Scientist: A loop asparagine ringed by antibody side chains marks this site on the lectin domain of human C-type lectin domain family 4 member D.

The target: FQSNCYFPLTDNKTWAESERNCSGMGAHLMTISTEAEQNFIIQFLDRRLSYFLGLRDENAKGQWRWVDQTPFNPRRVFWHKNEPDNSQGENCVVLVYNQDKWAWNDVPCNFEASRICK

The starting Fv: VH: EVQLVQSGAEVKKPGASVKVSCKASGYTFSDSYMHWVRQAPGQGLEWIGYIFVGEIEATYRRKFQGRVTMTADTSTSTVYMELSSLRSEDTAVYYCARTERNRGYLDYWGQGTLVTVSS VL: DVQVTQSPSSLSASVGDRVTITCRSSQSVLNGNLSNGLSWYLHKPGKAPQLLIYETSKRASGVPDRFSGSGSGTDFTLTISSLQPEDFATYYCQQADFYRYTFGQGTKVEIK

Structure prediction before any mutation:
Amino acid sequence: FQSNCYFPLTDNKTWAESERNCSGMGAHLMTISTEAEQNFIIQFLDRRLSYFLGLRDENAKGQWRWVDQTPFNPRRVFWHKNEPDNSQGENCVVLVYNQDKWAWNDVPCNFEASRICK
Amino acid sequence: EVQLVQSGAEVKKPGASVKVSCKASGYTFSDSYMHWVRQAPGQGLEWIGYIFVGEIEATYRRKFQGRVTMTADTSTSTVYMELSSLRSEDTAVYYCARTERNRGYLDYWGQGTLVTVSS
Amino acid sequence: DVQVTQSPSSLSASVGDRVTITCRSSQSVLNGNLSNGLSWYLHKPGKAPQLLIYETSKRASGVPDRFSGSGSGTDFTLTISSLQPEDFATYYCQQADFYRYTFGQGTKVEIK
């Protein structure tokens, strides 16, 4: 999409393991900057799986950071209803199909999920 | 052969802390999750939380957040659960139980550790 | 949080009877990395719980074939086709919702 290559990978790993795996391929966990980009990638994803994004919140609520240092825009977010729930310490983000749509959920960074490398 | 062997029974007073150990053998310790589940007298099983041993990171049920700490010592293949600010309702048998990577079920359980909180 | 409700809370049955225990989840149980289906455990006093069924219908190693699991969505069933004396125990269902584990309240099976 727009000169980027996307690699959905389905062997489940923690967030840190997922980012290391993407880095070993010369990539990073996916960042999402536009609704068009999200609508593009979800066409290739398995609705039964959740996929890590390159987004973390390190100990302070609302201090989300993209792994590639892309500026975080709090108005360009795609959370599921009632997310993020902020119930854990360090939080990570998965893209997941629920309630008839793809959107974001926060999860502990030791949760195991599929990933998208970009 | 997977085995989980827990420390012995404890008697504590209200307000104290307890630390229960769970020694694992027969599998790759660092590549798994260890859960803690308790059963109070006359009650069902209650999930407390887990620790991912590979990164020594824990996740706790909200009810226990702030009172429970889980740690692991990879040199002894042992997980610890510490529960602080004990109350009489914390009297229970505490079990450790394993989940393999990418599973959602507890395949092997420790023998249980009775913790009694009484004045 | 997901809530999981078992029915009945207790039952009495004779050796040889077919026993059915149901489990209802407040949210749909999915396969894959969001949920691994529903699991069933057997628990006897003084012993550790024992995994019987995982991923809704798969028997754990060493579990007799009289135990079977079924279900989908929010409704799940454990069946014991011919109850044996060693089967008196409390049975629990369990669901994982992402990283959160929830047990049903338990069903006590007593032999008449």

Colleague: Every structure and effect here is predicted, with no measurements involved. Numbering is sequential along each chain, and residues without VH or VL are the target's.

Scientist: VH F52 rests against T14 and that asparagine, N110. VL F98 meets F111, and VL R100 pairs with D85. Does VH F52→Y/VL F98→M/VL R100→F gain affinity?

Colleague: No, predicted affinity falls, and no reliable pose emerges. Losing the charge pair may contribute.

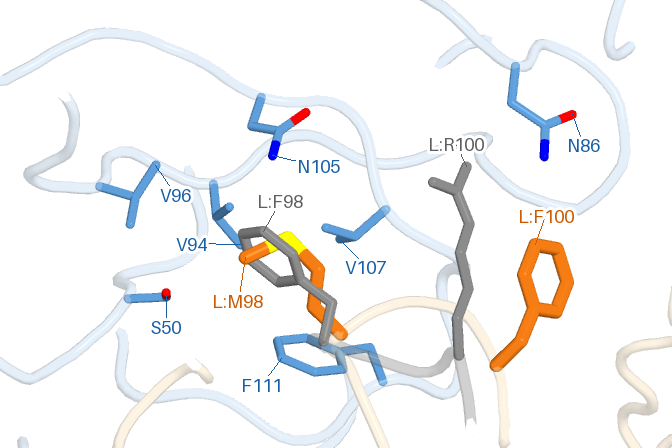
VL F98→M/VL R100→F near N86 and F111, with old side chains gray, new ones orange and target residues blue. Each close-up shows one of several predicted models, with close polar atoms joined by dashes; only those that persist from model to model count as bonds in the text.

Scientist: How does VH N102→Q/VL L34→G/VL F98→P affect the bound state? The asparagine hydrogen-bonds to N12 and E112, the leucine has no steady partner, and the phenylalanine touches F111.

Colleague: The modelled complex is destabilised, its contacts uncertain. Proline may distort CDR-L3.

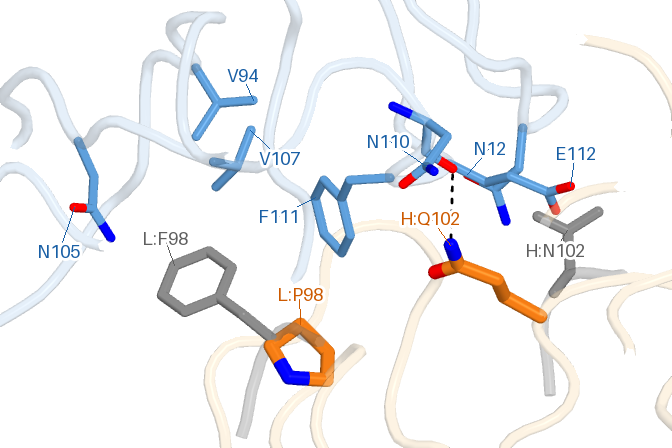
VH N102→Q/VL F98→P near N12, F111 and E112.

Scientist: Would VH Y33→H/VH R101→H/VL Y99→S bind worse or better? The tyrosines touch N110, E112 and P108, while the arginine pairs with E17 and E112.

Colleague: Worse, by prediction, with no dependable placement. Histidine, mostly neutral, probably cannot replace those salt bridges.

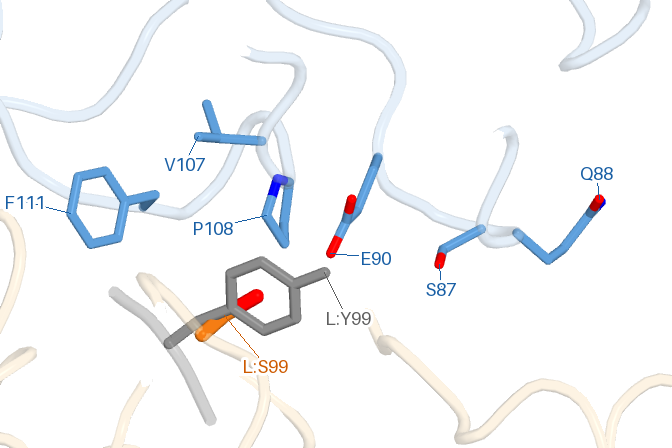
VL Y99→S near V107, P108 and F111.

Scientist: Does VL G32→V/VL F98→P/VL Y99→I/VL R100→N raise, lower or preserve binding? The glycine grazes R48, and the others contact F111, P108 and D85.

Colleague: It lowers predicted binding. The pose is unresolved, but altering three neighbouring contact residues plausibly unsettles CDR-L3.

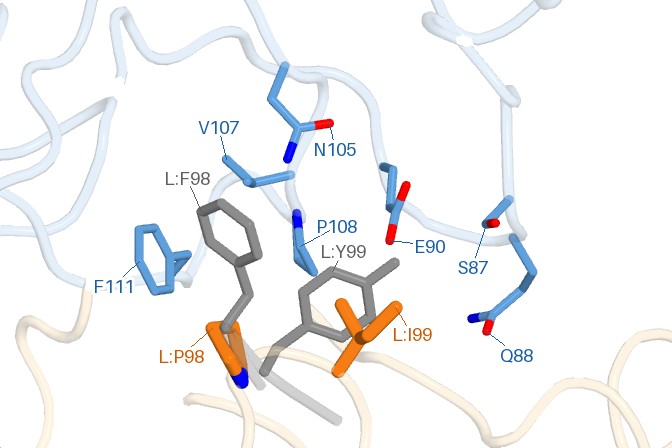
VL F98→P/VL Y99→I near P108 and F111.

Scientist: True or false: VH N102→Q/VL S35→K/VL F98→I weakens binding. The serine lacks steady contacts, while the others touch N12, E112 and F111.

Colleague: False, computed binding barely shifts, so the start stands. Glutamine keeps N12 and isoleucine keeps F111, suggesting that the latter contact needs no aromatic partner.

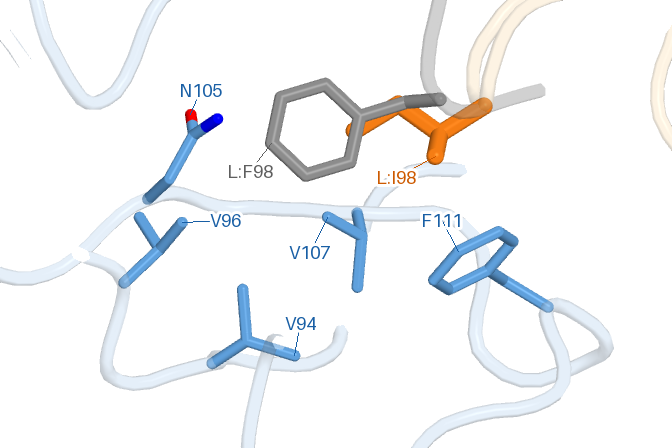
VL F98→I near V107 and F111.

Scientist: Briefly, VH R101→K/VL N33→L/VL L34→D and binding? The arginine pairs with E17 and E112, the asparagine bonds to N12 and S50, and the leucine is unengaged.

Colleague: Predicted binding is impaired, with no trustworthy pose. The new leucine cannot form side-chain hydrogen bonds, which may matter.

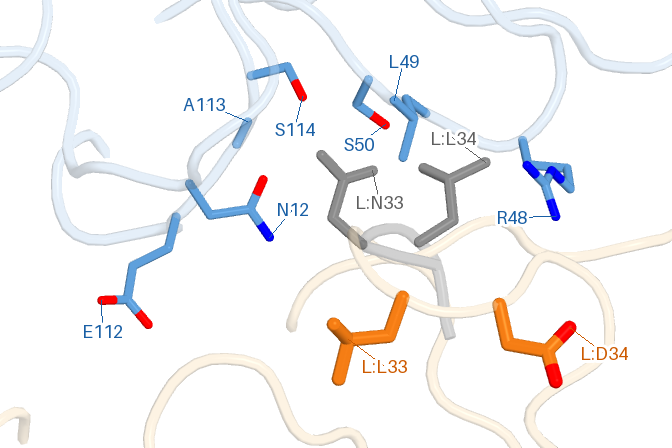
VL N33→L/VL L34→D near N12, R48 and S50.

Scientist: Does VH N102→G/VL S57→T/VL K58→N/VL F98→V gain affinity? Only the first and last positions steadily engage the target, at N12, E112 and F111.

Colleague: No, expected affinity drops. The geometry is unclear, though both contacting side chains shrink and may pack less well.

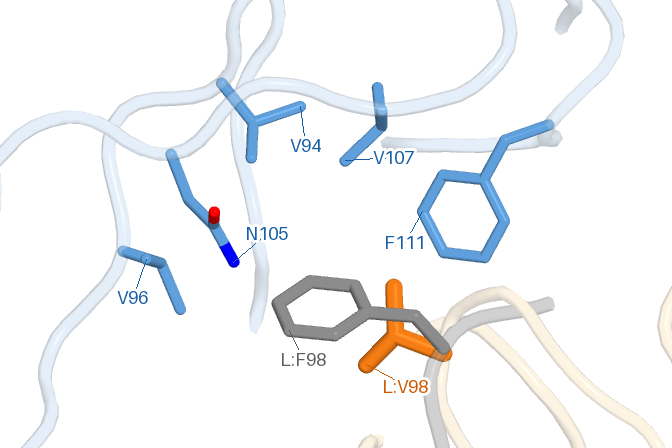
VL F98→V near V107 and F111.

Scientist: VH T59 touches P108 and N110, VL N31 brushes R48, and VL R100 pairs with D85. What does VH T59→D/VL N31→D/VL R100→N do to the bound state?

Colleague: It is predicted to be destabilised, without a settled pose. Added negative charge may suit this partly acidic site poorly.

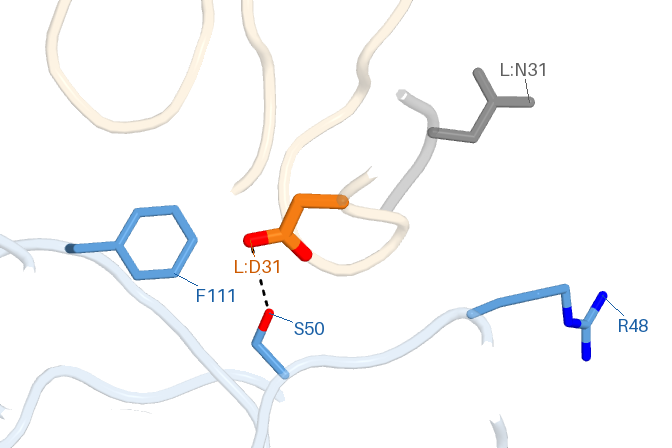
VL N31→D near R48 and S50, with the old binder overlaid on the new pose.

Scientist: Would VH N102→Q/VL V29→A/VL N33→R bind worse or better? Both asparagines bond to N12, the first also to E112 and the second to S50. The valine has no steady contact.

Colleague: Better in the prediction, making this the best design so far. The pose shifts: VH Q102 bonds to the N110 backbone and lies against F111 and E112, while VL G32 forms backbone bonds with R47 and Y97. VL R33 only skims the target, so the gain may come from repositioning, with no single substitution shown responsible.

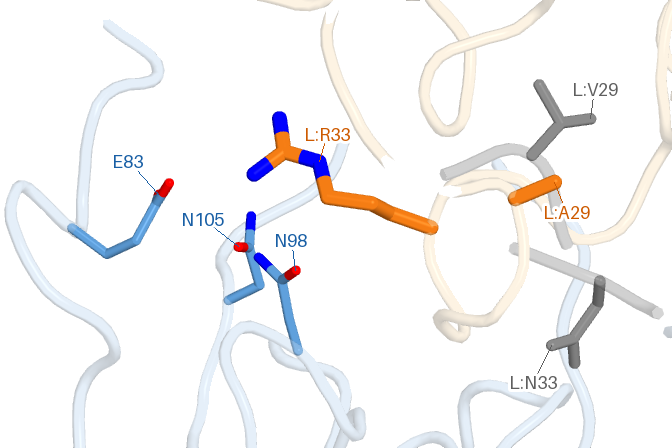
VL V29→A/VL N33→R with E83, N98 and N105, the old binder overlaid on the new pose.

Scientist: From there, does VH Y33→R/VL D97→Y/VL F98→L raise, lower or preserve binding? The tyrosine bonds to N110 and E112, the aspartate is unengaged, and the phenylalanine covers V94, V96, N105, V107 and F111.

Colleague: It roughly preserves computed binding and is not kept. VH R33 pairs with E112 and VL Y97 bonds to N98, perhaps offset by lost bonds to N110 and E17.

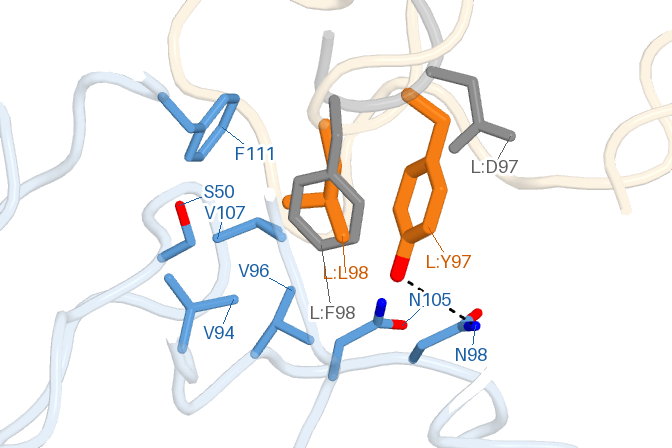
VL D97→Y/VL F98→L near N98, N105 and F111.

Scientist: True or false: VH S30→T/VH I56→V/VL N31→D/VL G32→T weakens binding. Neither VH residue has steady contacts. The asparagine grazes R47, Y97 and N98, and the glycine's backbone bonds to R47 and Y97.

Colleague: True, predicted binding is far weaker, with no credible pose. Branched threonine may resist a backbone shape that glycine allows.

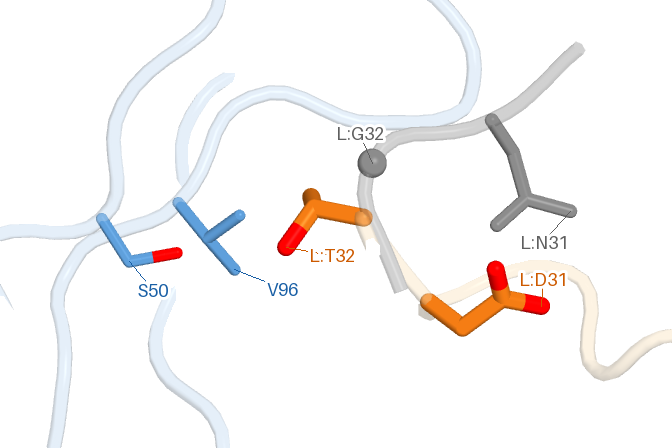
VL N31→D/VL G32→T near S50 and V96, with the old binder overlaid on the new pose.

Scientist: Briefly, VH E57→S/VL D97→Y/VL F98→L and binding? The glutamate sits near E90, the aspartate is free, and the phenylalanine covers the F111 patch.

Colleague: Modelled binding improves, giving the best design so far. VH S57 bonds to N110 through backbone and side chain, VL L98 meets N105 and F111, and VL Y97 brushes V96 and N98. Relieving repulsion from E90 plausibly helps, although serine is never tried alone.

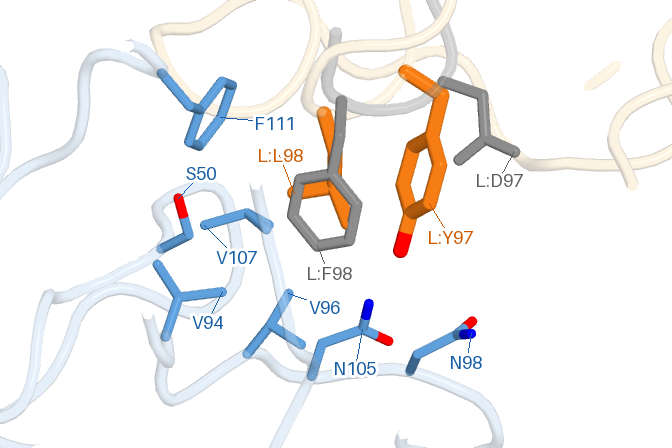
VL D97→Y/VL F98→L near V96, N98 and F111.

Scientist: On that background, does VH Y33→R/VH E100→R/VL L30→Y gain affinity? The tyrosine contacts N110 and E112, the glutamate nothing steadily, and the leucine just reaches R48.

Colleague: No, predicted affinity is about unchanged, and nothing is carried forward. VH R33 adds a salt bridge to E112, apparently too little to matter, and the other two find no lasting partner.

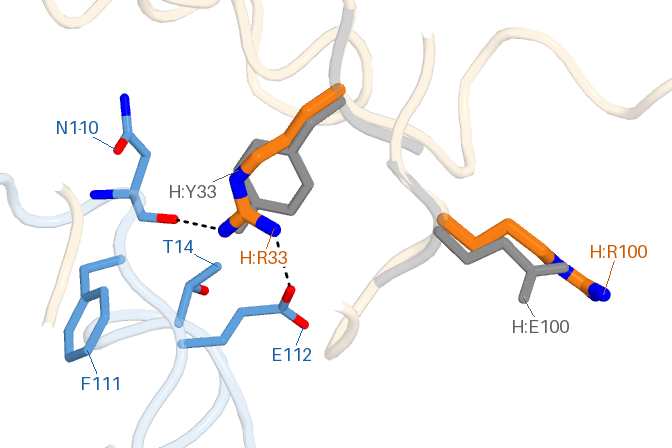
VH Y33→R/VH E100→R with N110 and E112.

Scientist: How does VH Y33→R/VL L30→Y/VL L34→G/VL S35→G affect the bound state? The first two start as before. VL L34 touches L49 and V96 and bonds to the R48 backbone, while VL S35 is unengaged.

Colleague: The computed complex is stabilised, and this becomes the best design so far. VH R33 pairs with E112, and VL Y30 now lies against R47, R48 and Y97. VL G34 keeps the backbone bond and VL G35 grazes R48. The glycines may let CDR-L1 seat the tyrosine.

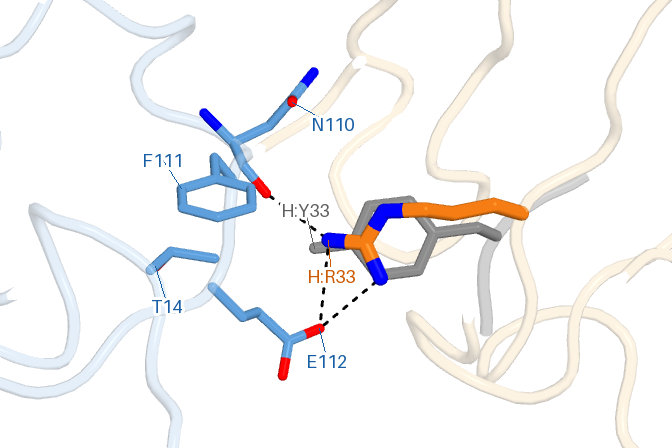
VH Y33→R near N110 and E112.

Scientist: Would VH R33→Y/VL Y30→L/VL N31→G/VL L98→V bind worse or better? The first two hold those new contacts, the asparagine skims R48, and the leucine touches N105, V107 and F111.

Colleague: Worse, as modelled. The pose shifts, VH Y33 offers E112 a hydrogen bond instead of a salt bridge, VL L30 disengages, and VL V98 keeps only F111. Thinner packing probably contributes.

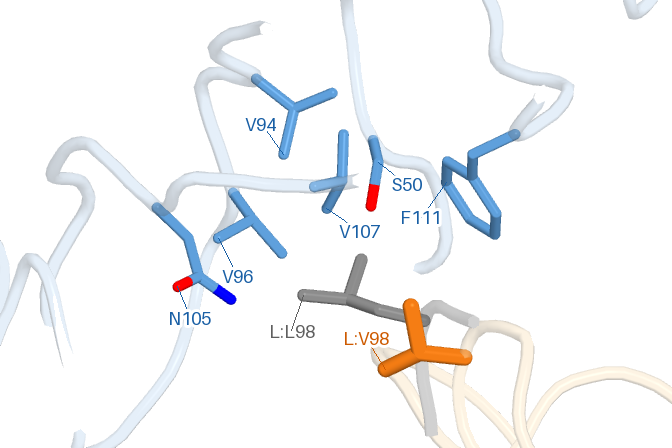
VL L98→V near N105, V107 and F111.

Scientist: Does VH A58→P/VL G32→N/VL G35→E raise, lower or preserve binding? VH A58 brushes N110, VL G32 makes backbone bonds with R48 and S50, and VL G35 grazes R48.

Colleague: It lowers expected binding. VL N32 switches to N12 and E112, VL E35 finds no partner, and VH P58 makes only glancing contact. Replacing the glycines may disrupt the loop's backbone pairing.

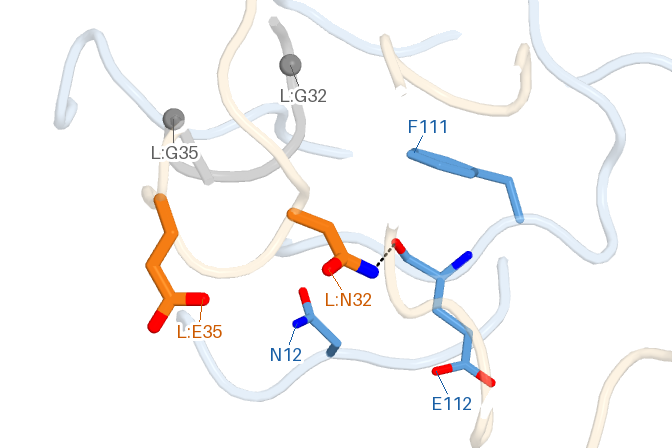
VL G32→N/VL G35→E with N12 and E112, the old binder overlaid on the new pose.

Scientist: True or false: VH T59→N/VH Q102→L/VL Y30→Q/VL R100→H weakens binding. The threonine contacts P108 and N110, the glutamine F111 and E112, the tyrosine R47, R48 and Y97, and the arginine D85.

Colleague: True, by prediction. VH N59 keeps its contacts, but VH L102 moves to N12, VL Q30 meets V96 and the R47 backbone, and VL H100 scarcely reaches D85. Lost bonds to D85 and E112 are likely costs.

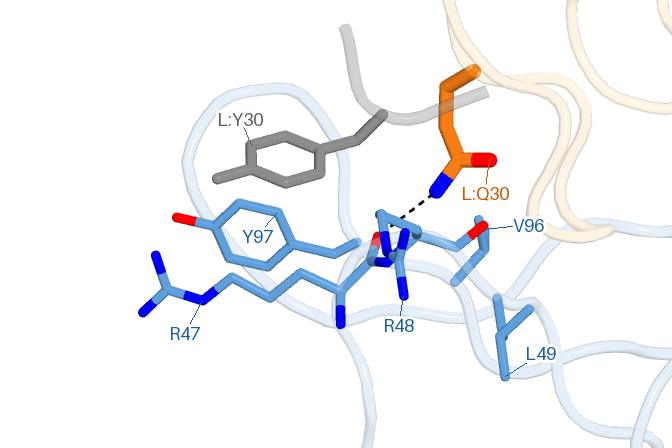
VL Y30→Q near R47, V96 and Y97.

Scientist: Which design is best overall?

Colleague: The one carrying VH Y33→R/E57→S/N102→Q and VL V29→A/L30→Y/N33→R/L34→G/S35→G/D97→Y/F98→L. It is predicted to bind far better than the start, with moderate confidence in its interface.

Its sequence: VH: EVQLVQSGAEVKKPGASVKVSCKASGYTFSDSRMHWVRQAPGQGLEWIGYIFVGEISATYRRKFQGRVTMTADTSTSTVYMELSSLRSEDTAVYYCARTERQRGYLDYWGQGTLVTVSS VL: DVQVTQSPSSLSASVGDRVTITCRSSQSAYNGRGGNGLSWYLHKPGKAPQLLIYETSKRASGVPDRFSGSGSGTDFTLTISSLQPEDFATYYCQQAYLYRYTFGQGTKVEIK

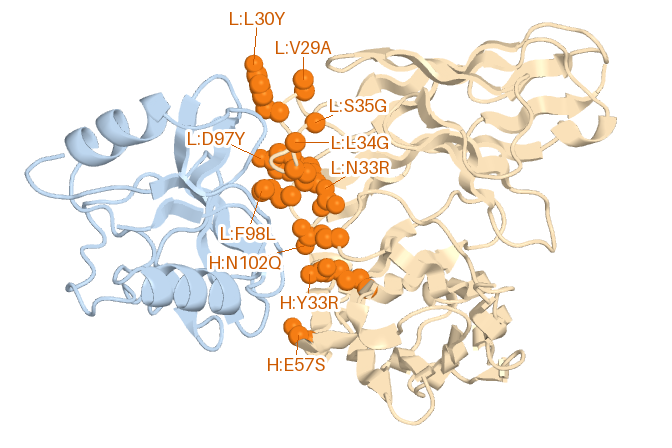
The final complex, with the target pale blue, the binder pale orange and changed side chains as orange spheres.

Scientist: What does this target want from a binder?

Colleague: The predictions favor arginines facing its acids: VH R33 and VH R101 at E112, and VL R100 at D85. N110 suits neutral hydroxyls from VH Y50, VH S57 and VH T59. The F111 patch takes hydrophobic bulk from VL L98 and VL Y99, with polar VH Q102 alongside. Around R48, they favor aromatic VL Y30 and backbone bonding through VL G32 and VL G34.

Since substitutions come in groups, the warnings are tentative: avoid an acid near E90, proline or valine at VL 98, any side chain at VL 32, and removing the charge facing D85.